Mutational analysis of a minibinder against a lipocalin-like protein

The target is a lipocalin-like domain-containing protein from an Acidobacteriota bacterium. The site is a face of β-strands and adjoining loops, approached by a helical binder of 65 residues.

Target sequence: MRKYVFGACLVLAASAFGQGARSADPIFGRWMMDQTRSVNNRNGDHAKFPTQHVRILAPEAGGVRNTLADSPTSSPTYSYAAPFDGKDHPDSRTPGKDQTLAHWHLAPDLIVRLQKTDGKASEWVIYTVSSDGKTFTSISWAPSKPDLQDVQVFTRGN

Starting binder: MSFIKDLKEFIKEEGYPDDEIDEELFEQQNARGRAQFIAYAMKDLDVSSIEDLLNEVYERYKKSK

In silico complex, binder last:
Amino acid sequence: MRKYVFGACLVLAASAFGQGARSADPIFGRWMMDQTRSVNNRNGDHAKFPTQHVRILAPEAGGVRNTLADSPTSSPTYSYAAPFDGKDHPDSRTPGKDQTLAHWHLAPDLIVRLQKTDGKASEWVIYTVSSDGKTFTSISWAPSKPDLQDVQVFTRGN
Amino acid sequence: MSFIKDLKEFIKEEGYPDDEIDEELFEQQNARGRAQFIAYAMKDLDVSSIEDLLNEVYERYKKSK
Repeated sequence: MRKYVFGACLVLAASAFGQGARSADPIFGRWMMDQTRSVNNRNGDHAKFPTQHVRILAPEAGGVRNTLADSPTSSPTYSYAAPFDGKDHPDSRTPGKDQTLAHWHLAPDLIVRLQKTDGKASEWVIYTVSSDGKTFTSISWAPSKPDLQDVQVFTRGN
Repeated sequence: MSFIKDLKEFIKEEGYPDDEIDEELFEQQNARGRAQFIAYAMKDLDVSSIEDLLNEVYERYKKSK
């Protein structure tokens, strides 16, 4: 009787992992920053990214889990989850603050995000992936200064 | 319908400046170029109007599944 329990658990876990159809969308993955093509111009200074970034986009409960870390092995600098419903949800990174995120997954390779602070739009984010599935780009700006953009370019990692 | 086509149509219908979005050129871009096309098209548009567009496009996308 004791020997039956171990075999069944392994089979179920493998089957559940194989059902991740949304993980096939090209925008989901583990993304390694290309610092040479990335520039943060939110302050007009064309700032570089001196620290390697890793961004992980994964499907989670009808939405995305978005995780950023300074290296593949470091703890996340942030992680949040939010549904793809176009509605304002509290930013789980700043509990108790009046900051919200809304997401639209408009295509397998396109996510739009709008952040609001105190009910006012404070940041747009566009996430795209190239047609070959190997390059991910994040462009963000504040509506009040739309020409000052943070551009982050990533290549698909292992 | 792709979102870039919906955005192009919205810009024309709302009477914003006639900057025609070239859908074929957009499809030829890498990820950065596509994001920049969308950002450029959105950057001067009213936020609540874009929210309405995004919600309308997303509702159609859900129904087309």

All structures and effects come from computational prediction, not measurement. Mutations always refer to the binder. Each variant is built from, and compared with, the reference, meaning the best design so far.

(1) The p.Gln36Ile + p.Leu54Glu variant is predicted to associate far less readily than the reference, and cannot be placed reliably. In the reference, Gln36 rests on target Ile139, and Leu54 sits among target Trp104, Leu106, Val112 and Trp124. Burying a carboxylate in that hydrophobic patch is the likelier problem, although the mutations are not separated.

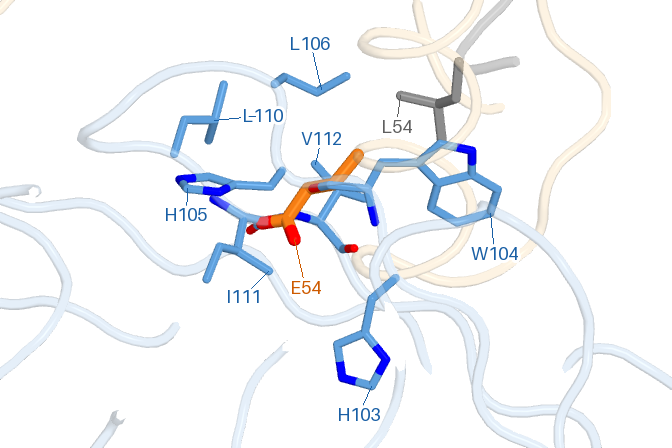
Close-up of p.Leu54Glu overlaid on the earlier pose near target Trp104, Leu106 and Val112, with the old side chain gray, the new one orange and target residues blue. The close-ups each come from a single predicted structure, whose polar contacts are dashed; the text goes by what most predictions agree on, which may be fewer bonds.

(2) In the p.Leu54Ile variant, predicted recognition of the target is poorer. Isoleucine keeps target Trp104, Leu106 and Trp124 but loses Val112, and the binder moves. Since both side chains are hydrophobic and equal in size, shape probably matters: isoleucine branches nearer the backbone and suits helices less well.

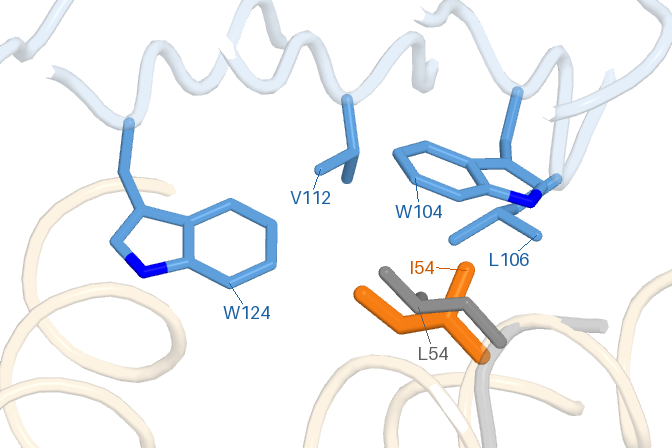
Close-up of p.Leu54Ile with target Trp104, Leu106, Val112 and Trp124.

(3) According to the prediction, p.Phe3Trp + p.Arg32Lys + p.Leu54Tyr + p.Asn55Ala makes the binder far worse at holding the target, with no dependable pose. In the reference, Phe3 covers target Leu106 and Leu110, while Arg32 and Asn55 hydrogen-bond to the target's Arg37 backbone and Trp104, respectively. Larger rings at 3 and 54 may crowd the hydrophobic patch, but no single cause is isolated.

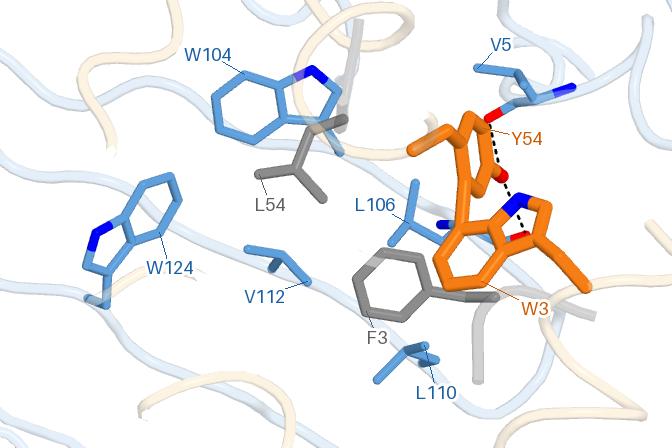
Close-up of p.Leu54Tyr and p.Phe3Trp with target Trp104, Leu106, Leu110 and Trp124.

(4) The p.Ala31Ser + p.Arg32Glu + p.Tyr61Phe variant is predicted to associate more readily, and becomes the reference. Ser31 retains the backbone hydrogen bond to target Thr128 and adds a bond to Thr137. Glu32 forms a salt bridge with target Arg37, whose backbone previously bonded to Arg32. Phe61 packs against target Arg22, Leu106 and Ala107, where tyrosine made only glancing contact. Any of these could contribute.

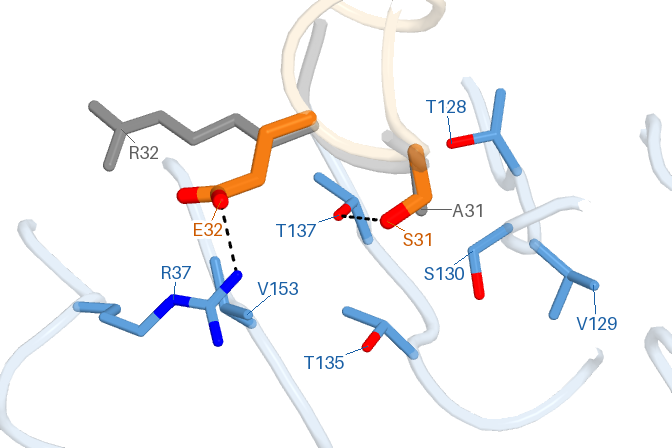
Close-up of p.Ala31Ser and p.Arg32Glu with target Arg37, Thr128 and Thr137.

(5) In the p.Ala35Asp + p.Asn55Pro variant, predicted recognition is much poorer, and the placement is uncertain. Ala35 fits against target Thr128, Thr137 and Ile139, probably leaving little room for a charged group. Proline cannot reproduce the Asn55 hydrogen bond to target Trp104 and may also distort helix 4.

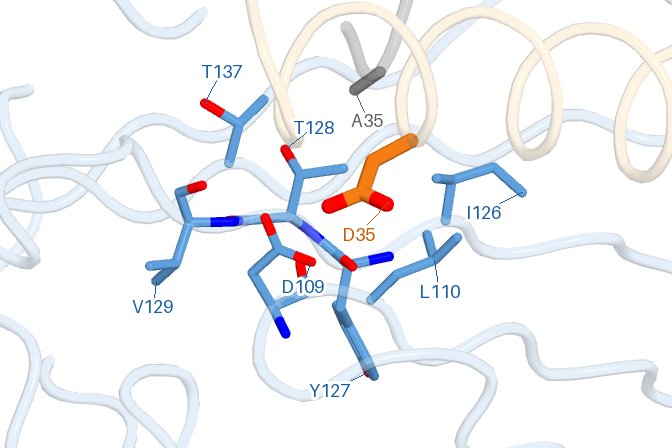
Close-up of p.Ala35Asp overlaid on the earlier pose near target Ile126, Thr128 and Thr137.

(6) According to the prediction, p.Val47Ser makes the binder better at holding the target, and it is retained. Valine, early in helix 4, touches target Leu114, Ala121, Trp124 and Pro143. Serine keeps only Trp124 but now hydrogen-bonds to it, suggesting that a well-placed polar bond outweighs broader packing here. Binder Tyr58 also gains a bond to the target's His105 backbone.

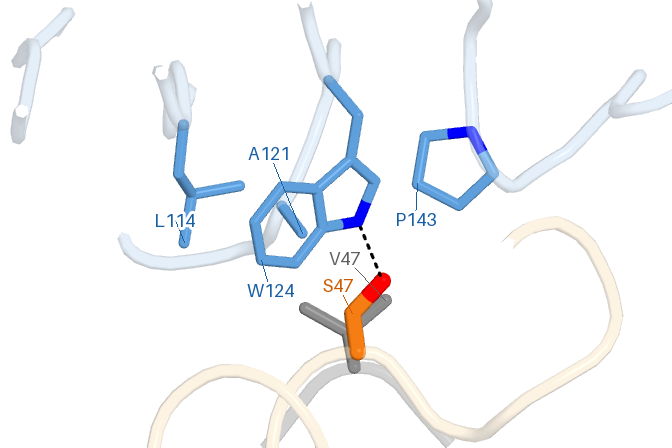
Close-up of p.Val47Ser with target Leu114, Ala121, Trp124 and Pro143.

(7) The p.Arg34Gly + p.Ile38Val variant is expected to associate far less readily, and no convincing complex emerges. Glycine removes the Arg34 salt bridge to target Asp109 and may loosen helix 3. Valine shortens the side chain that spans target Leu110 and Ile126. Either could be responsible.

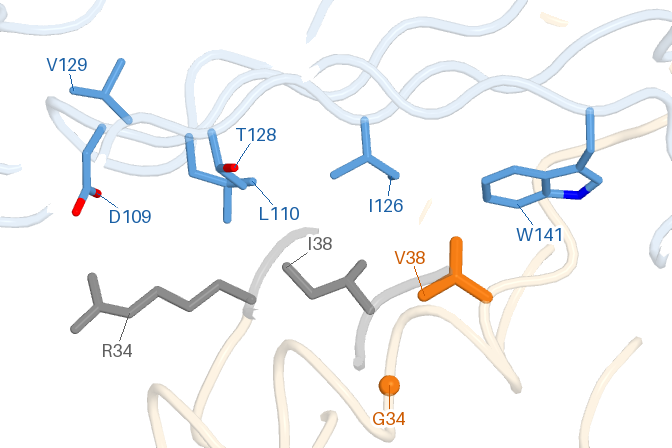
Close-up of p.Ile38Val and p.Arg34Gly overlaid on the earlier pose near target Asp109, Leu110 and Ile126.

(8) In the p.Ser31Gln + p.Glu32Ala + p.Ala35Arg + p.Leu54Glu variant, modelled recognition is much poorer, without a reliable pose. Long side chains replace two small ones lying against target Thr128 and Thr137, the partner for target Arg37 disappears, and position 54 again receives a charge. Crowding and buried charge are both plausible causes.

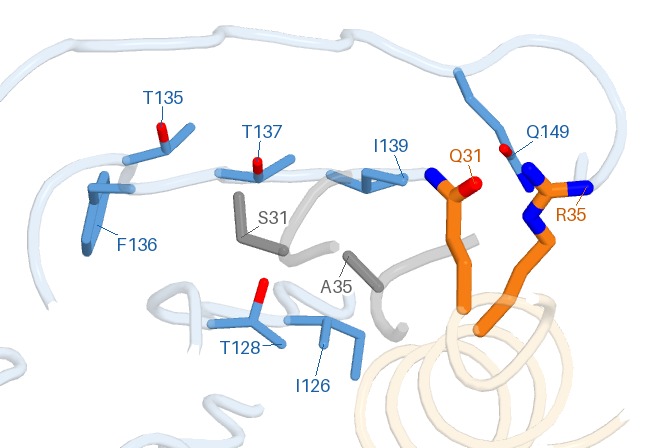
Close-up of p.Ser31Gln and p.Ala35Arg overlaid on the earlier pose near target Thr128, Thr137 and Ile139.

(9) According to the prediction, p.Ala35Asn + p.Lys43Arg + p.Phe61Asn makes the binder far worse at holding the target. Asn35 keeps only target Thr128 among its three neighbours. Arg43 preserves the salt bridge to target Asp147 but loses Trp141, and Asn61 finds no stable partner, whereas Phe61 touched target Val5. The binder shifts and Ser31 loses two hydrogen bonds, perhaps because asparagine at 35 pushes helix 3 away.

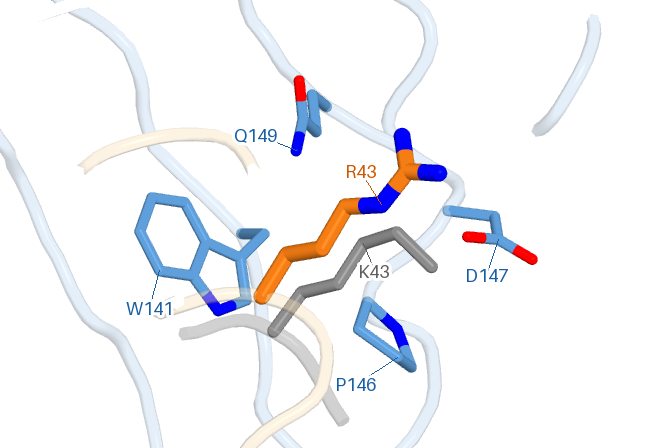
Close-up of p.Lys43Arg with target Trp141, Pro146 and Asp147.

(10) The p.Arg34Met variant is predicted to associate less readily than the reference. Methionine packs on target Thr128 but cannot form the salt bridge with Asp109, and the pose changes. This single mutation suggests that the charge pair helps position helix 3.

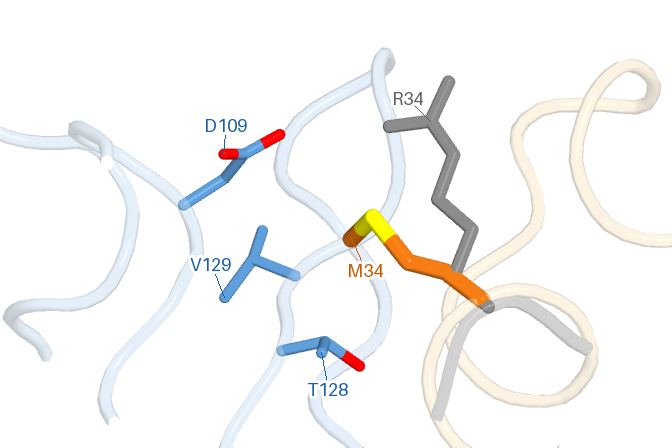
Close-up of p.Arg34Met with target Asp109, Thr128 and Val129.

(11) In the p.Phe3Met + p.Glu51Trp variant, predicted recognition is much poorer. Met3 keeps target Leu106 but loses Leu110. Glu51 lies near the like-charged target Asp88, yet pairs with Lys116; tryptophan touches more of the surface but forfeits that salt bridge. The binder shifts, and Ser31 exchanges its bonds to target Thr135 and Thr137 for others. The extra bulk apparently does not offset these losses.

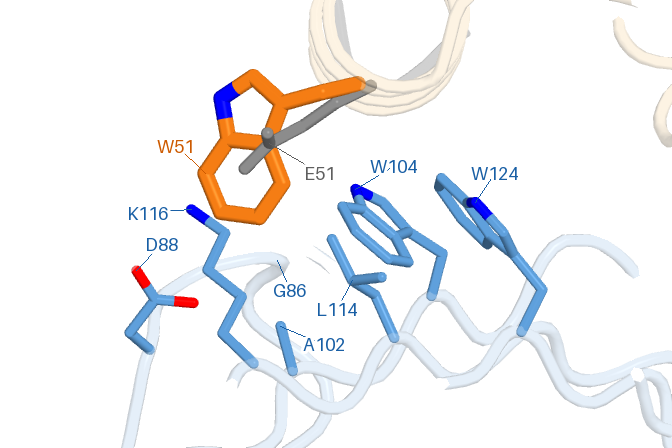
Close-up of p.Glu51Trp with target Asp88, Trp104, Leu114 and Lys116.

(12) According to the prediction, p.Phe61Tyr + p.Lys65Thr makes the binder better at holding the target, and both are carried forward. The restored tyrosine packs on target Leu106 in place of Val5, while the terminal residue goes from grazing target Met1 and Lys3 to having no consistent partner. These modest changes do not clearly explain the gain, but they caution against crediting Phe61 in variant 4.

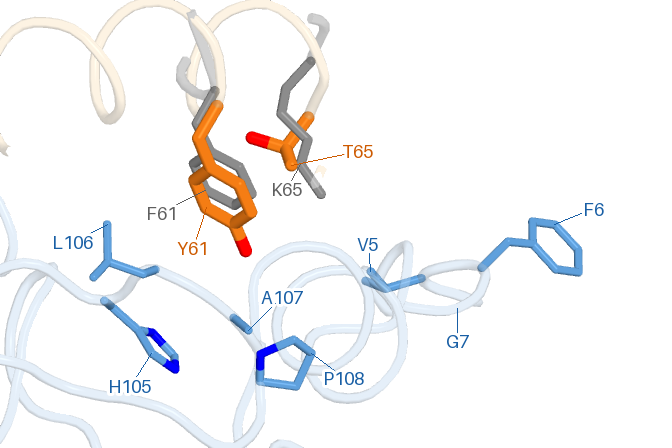
Close-up of p.Phe61Tyr and p.Lys65Thr with target Val5, His105 and Leu106.

(13) The p.Ser31Tyr + p.Arg34Thr + p.Asp44Ile variant is predicted to associate far less readily, and its position is unresolved. Tyrosine probably overfills the space where Ser31 bonds to target Thr128, Thr135 and Thr137, and threonine removes the charge facing target Asp109. Any benefit from removing Asp44, which lies near the like-charged target Asp147, is hidden.

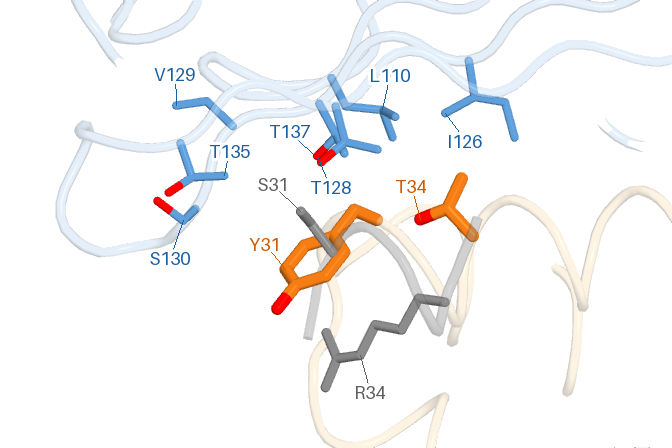
Close-up of p.Ser31Tyr and p.Arg34Thr with target Thr128, Thr135 and Thr137.

(14) In the p.Ala39Lys + p.Asn55Phe + p.Val57Ala + p.Tyr58Glu variant, predicted recognition is far better, and all four enter the reference. Lys39 keeps alanine's contact with target Trp141, adds Ile139, and hydrogen-bonds to Gln149 and the Pro146 backbone. Phe55 gives up the hydrogen bond to target Trp104, and position 57 still only brushes Leu106. Glu58 retains target Trp104 and the His105 backbone bond but releases Phe84 and Asp85. Lysine's long chain and polar tip offer the clearest explanation, though its effect is not isolated.

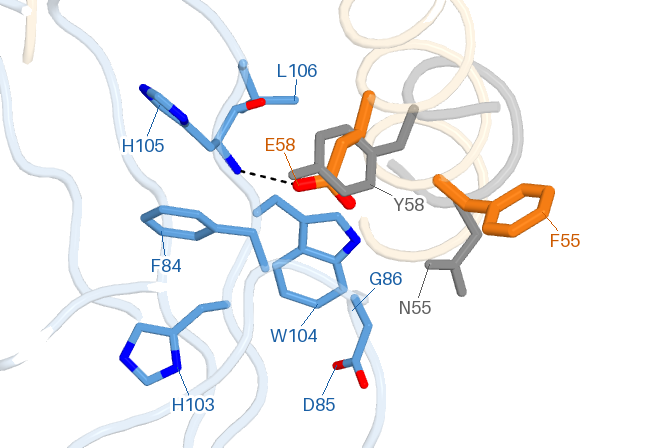
Close-up of p.Tyr58Glu and p.Asn55Phe with target Phe84, Trp104 and His105.

(15) According to the prediction, p.Ala35Arg + p.Glu51Asp makes the binder far worse at holding the target, leaving no trustworthy pose. Arginine is probably too large where Ala35 meets target Ile139. Aspartate keeps the charge of Glu51 but may be too short to pack on target Trp104 and Leu114 while reaching Lys116.

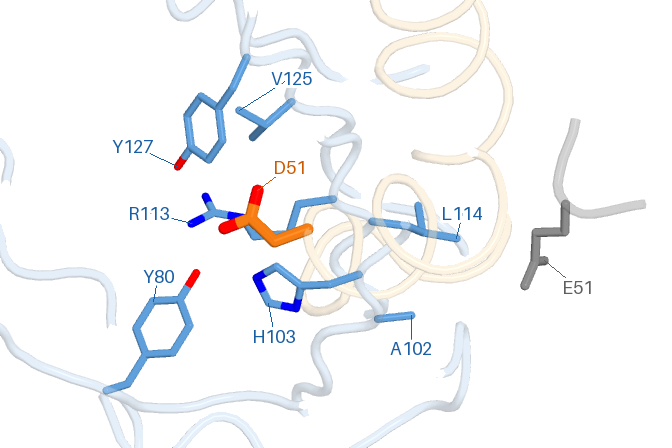
Close-up of p.Glu51Asp overlaid on the earlier pose near target Ala102, His103 and Leu114.

(16) The p.Ser47Ile variant is expected to associate less readily than the reference. Isoleucine regains target Ala121 and Pro143 but loses the hydrogen bond to Trp124. Serine thus outperforms both valine and isoleucine, consistent with a preference for a small hydroxyl-bearing residue.

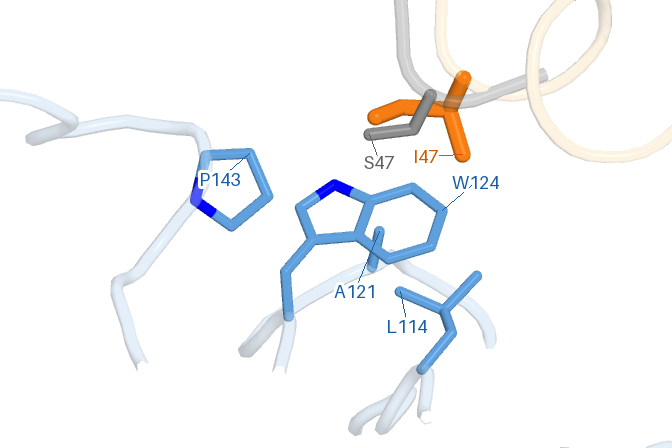
Close-up of p.Ser47Ile with target Ala121, Trp124 and Pro143.

The best design is variant 14, which has a confidently modelled interface and is predicted to bind far better than the start. It carries p.Ala31Ser + p.Arg32Glu + p.Ala39Lys + p.Val47Ser + p.Asn55Phe + p.Val57Ala + p.Tyr58Glu + p.Lys65Thr.

Final binder: MSFIKDLKEFIKEEGYPDDEIDEELFEQQNSEGRAQFIKYAMKDLDSSSIEDLLFEAEERYKKST

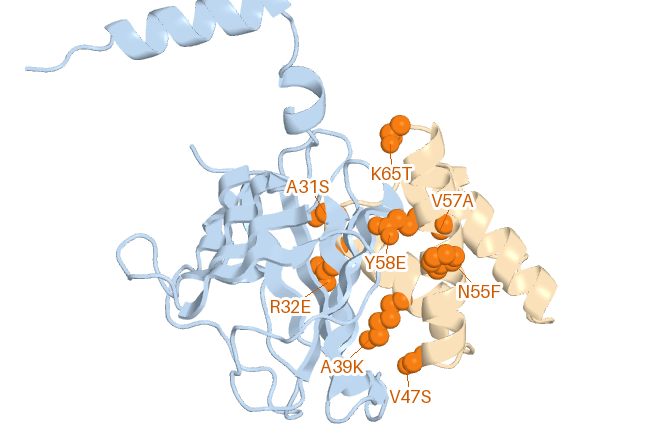
The whole final complex, with the target pale blue, the binder pale orange and side chains that differ from the start as orange spheres.

The predictions favor a hydrophobic centre ringed by specific polar contacts. Binder Leu54 fills the patch formed by target Trp104, Leu106, Val112 and Trp124, supported by Phe3, Ile38, Ile50 and Tyr61. Around it, single mutations support a small hydroxyl at 47 for target Trp124 and arginine at 34 for target Asp109. Evidence from combined mutations favors small residues at 31 and 35 against the target's Thr128, Thr137 and Ile139, lysine at 39 reaching target Pro146 and Gln149, and glutamate at 51 for target Lys116. Glu32 and Glu58 also belong to improved variants, whereas the hydrogen bond from 55 appears dispensable.

The predictions argue against charge or altered shape at 54, bulk at 31, anything larger than alanine at 35, and trading the polar contacts at 34, 47 or 51 for hydrophobic surface.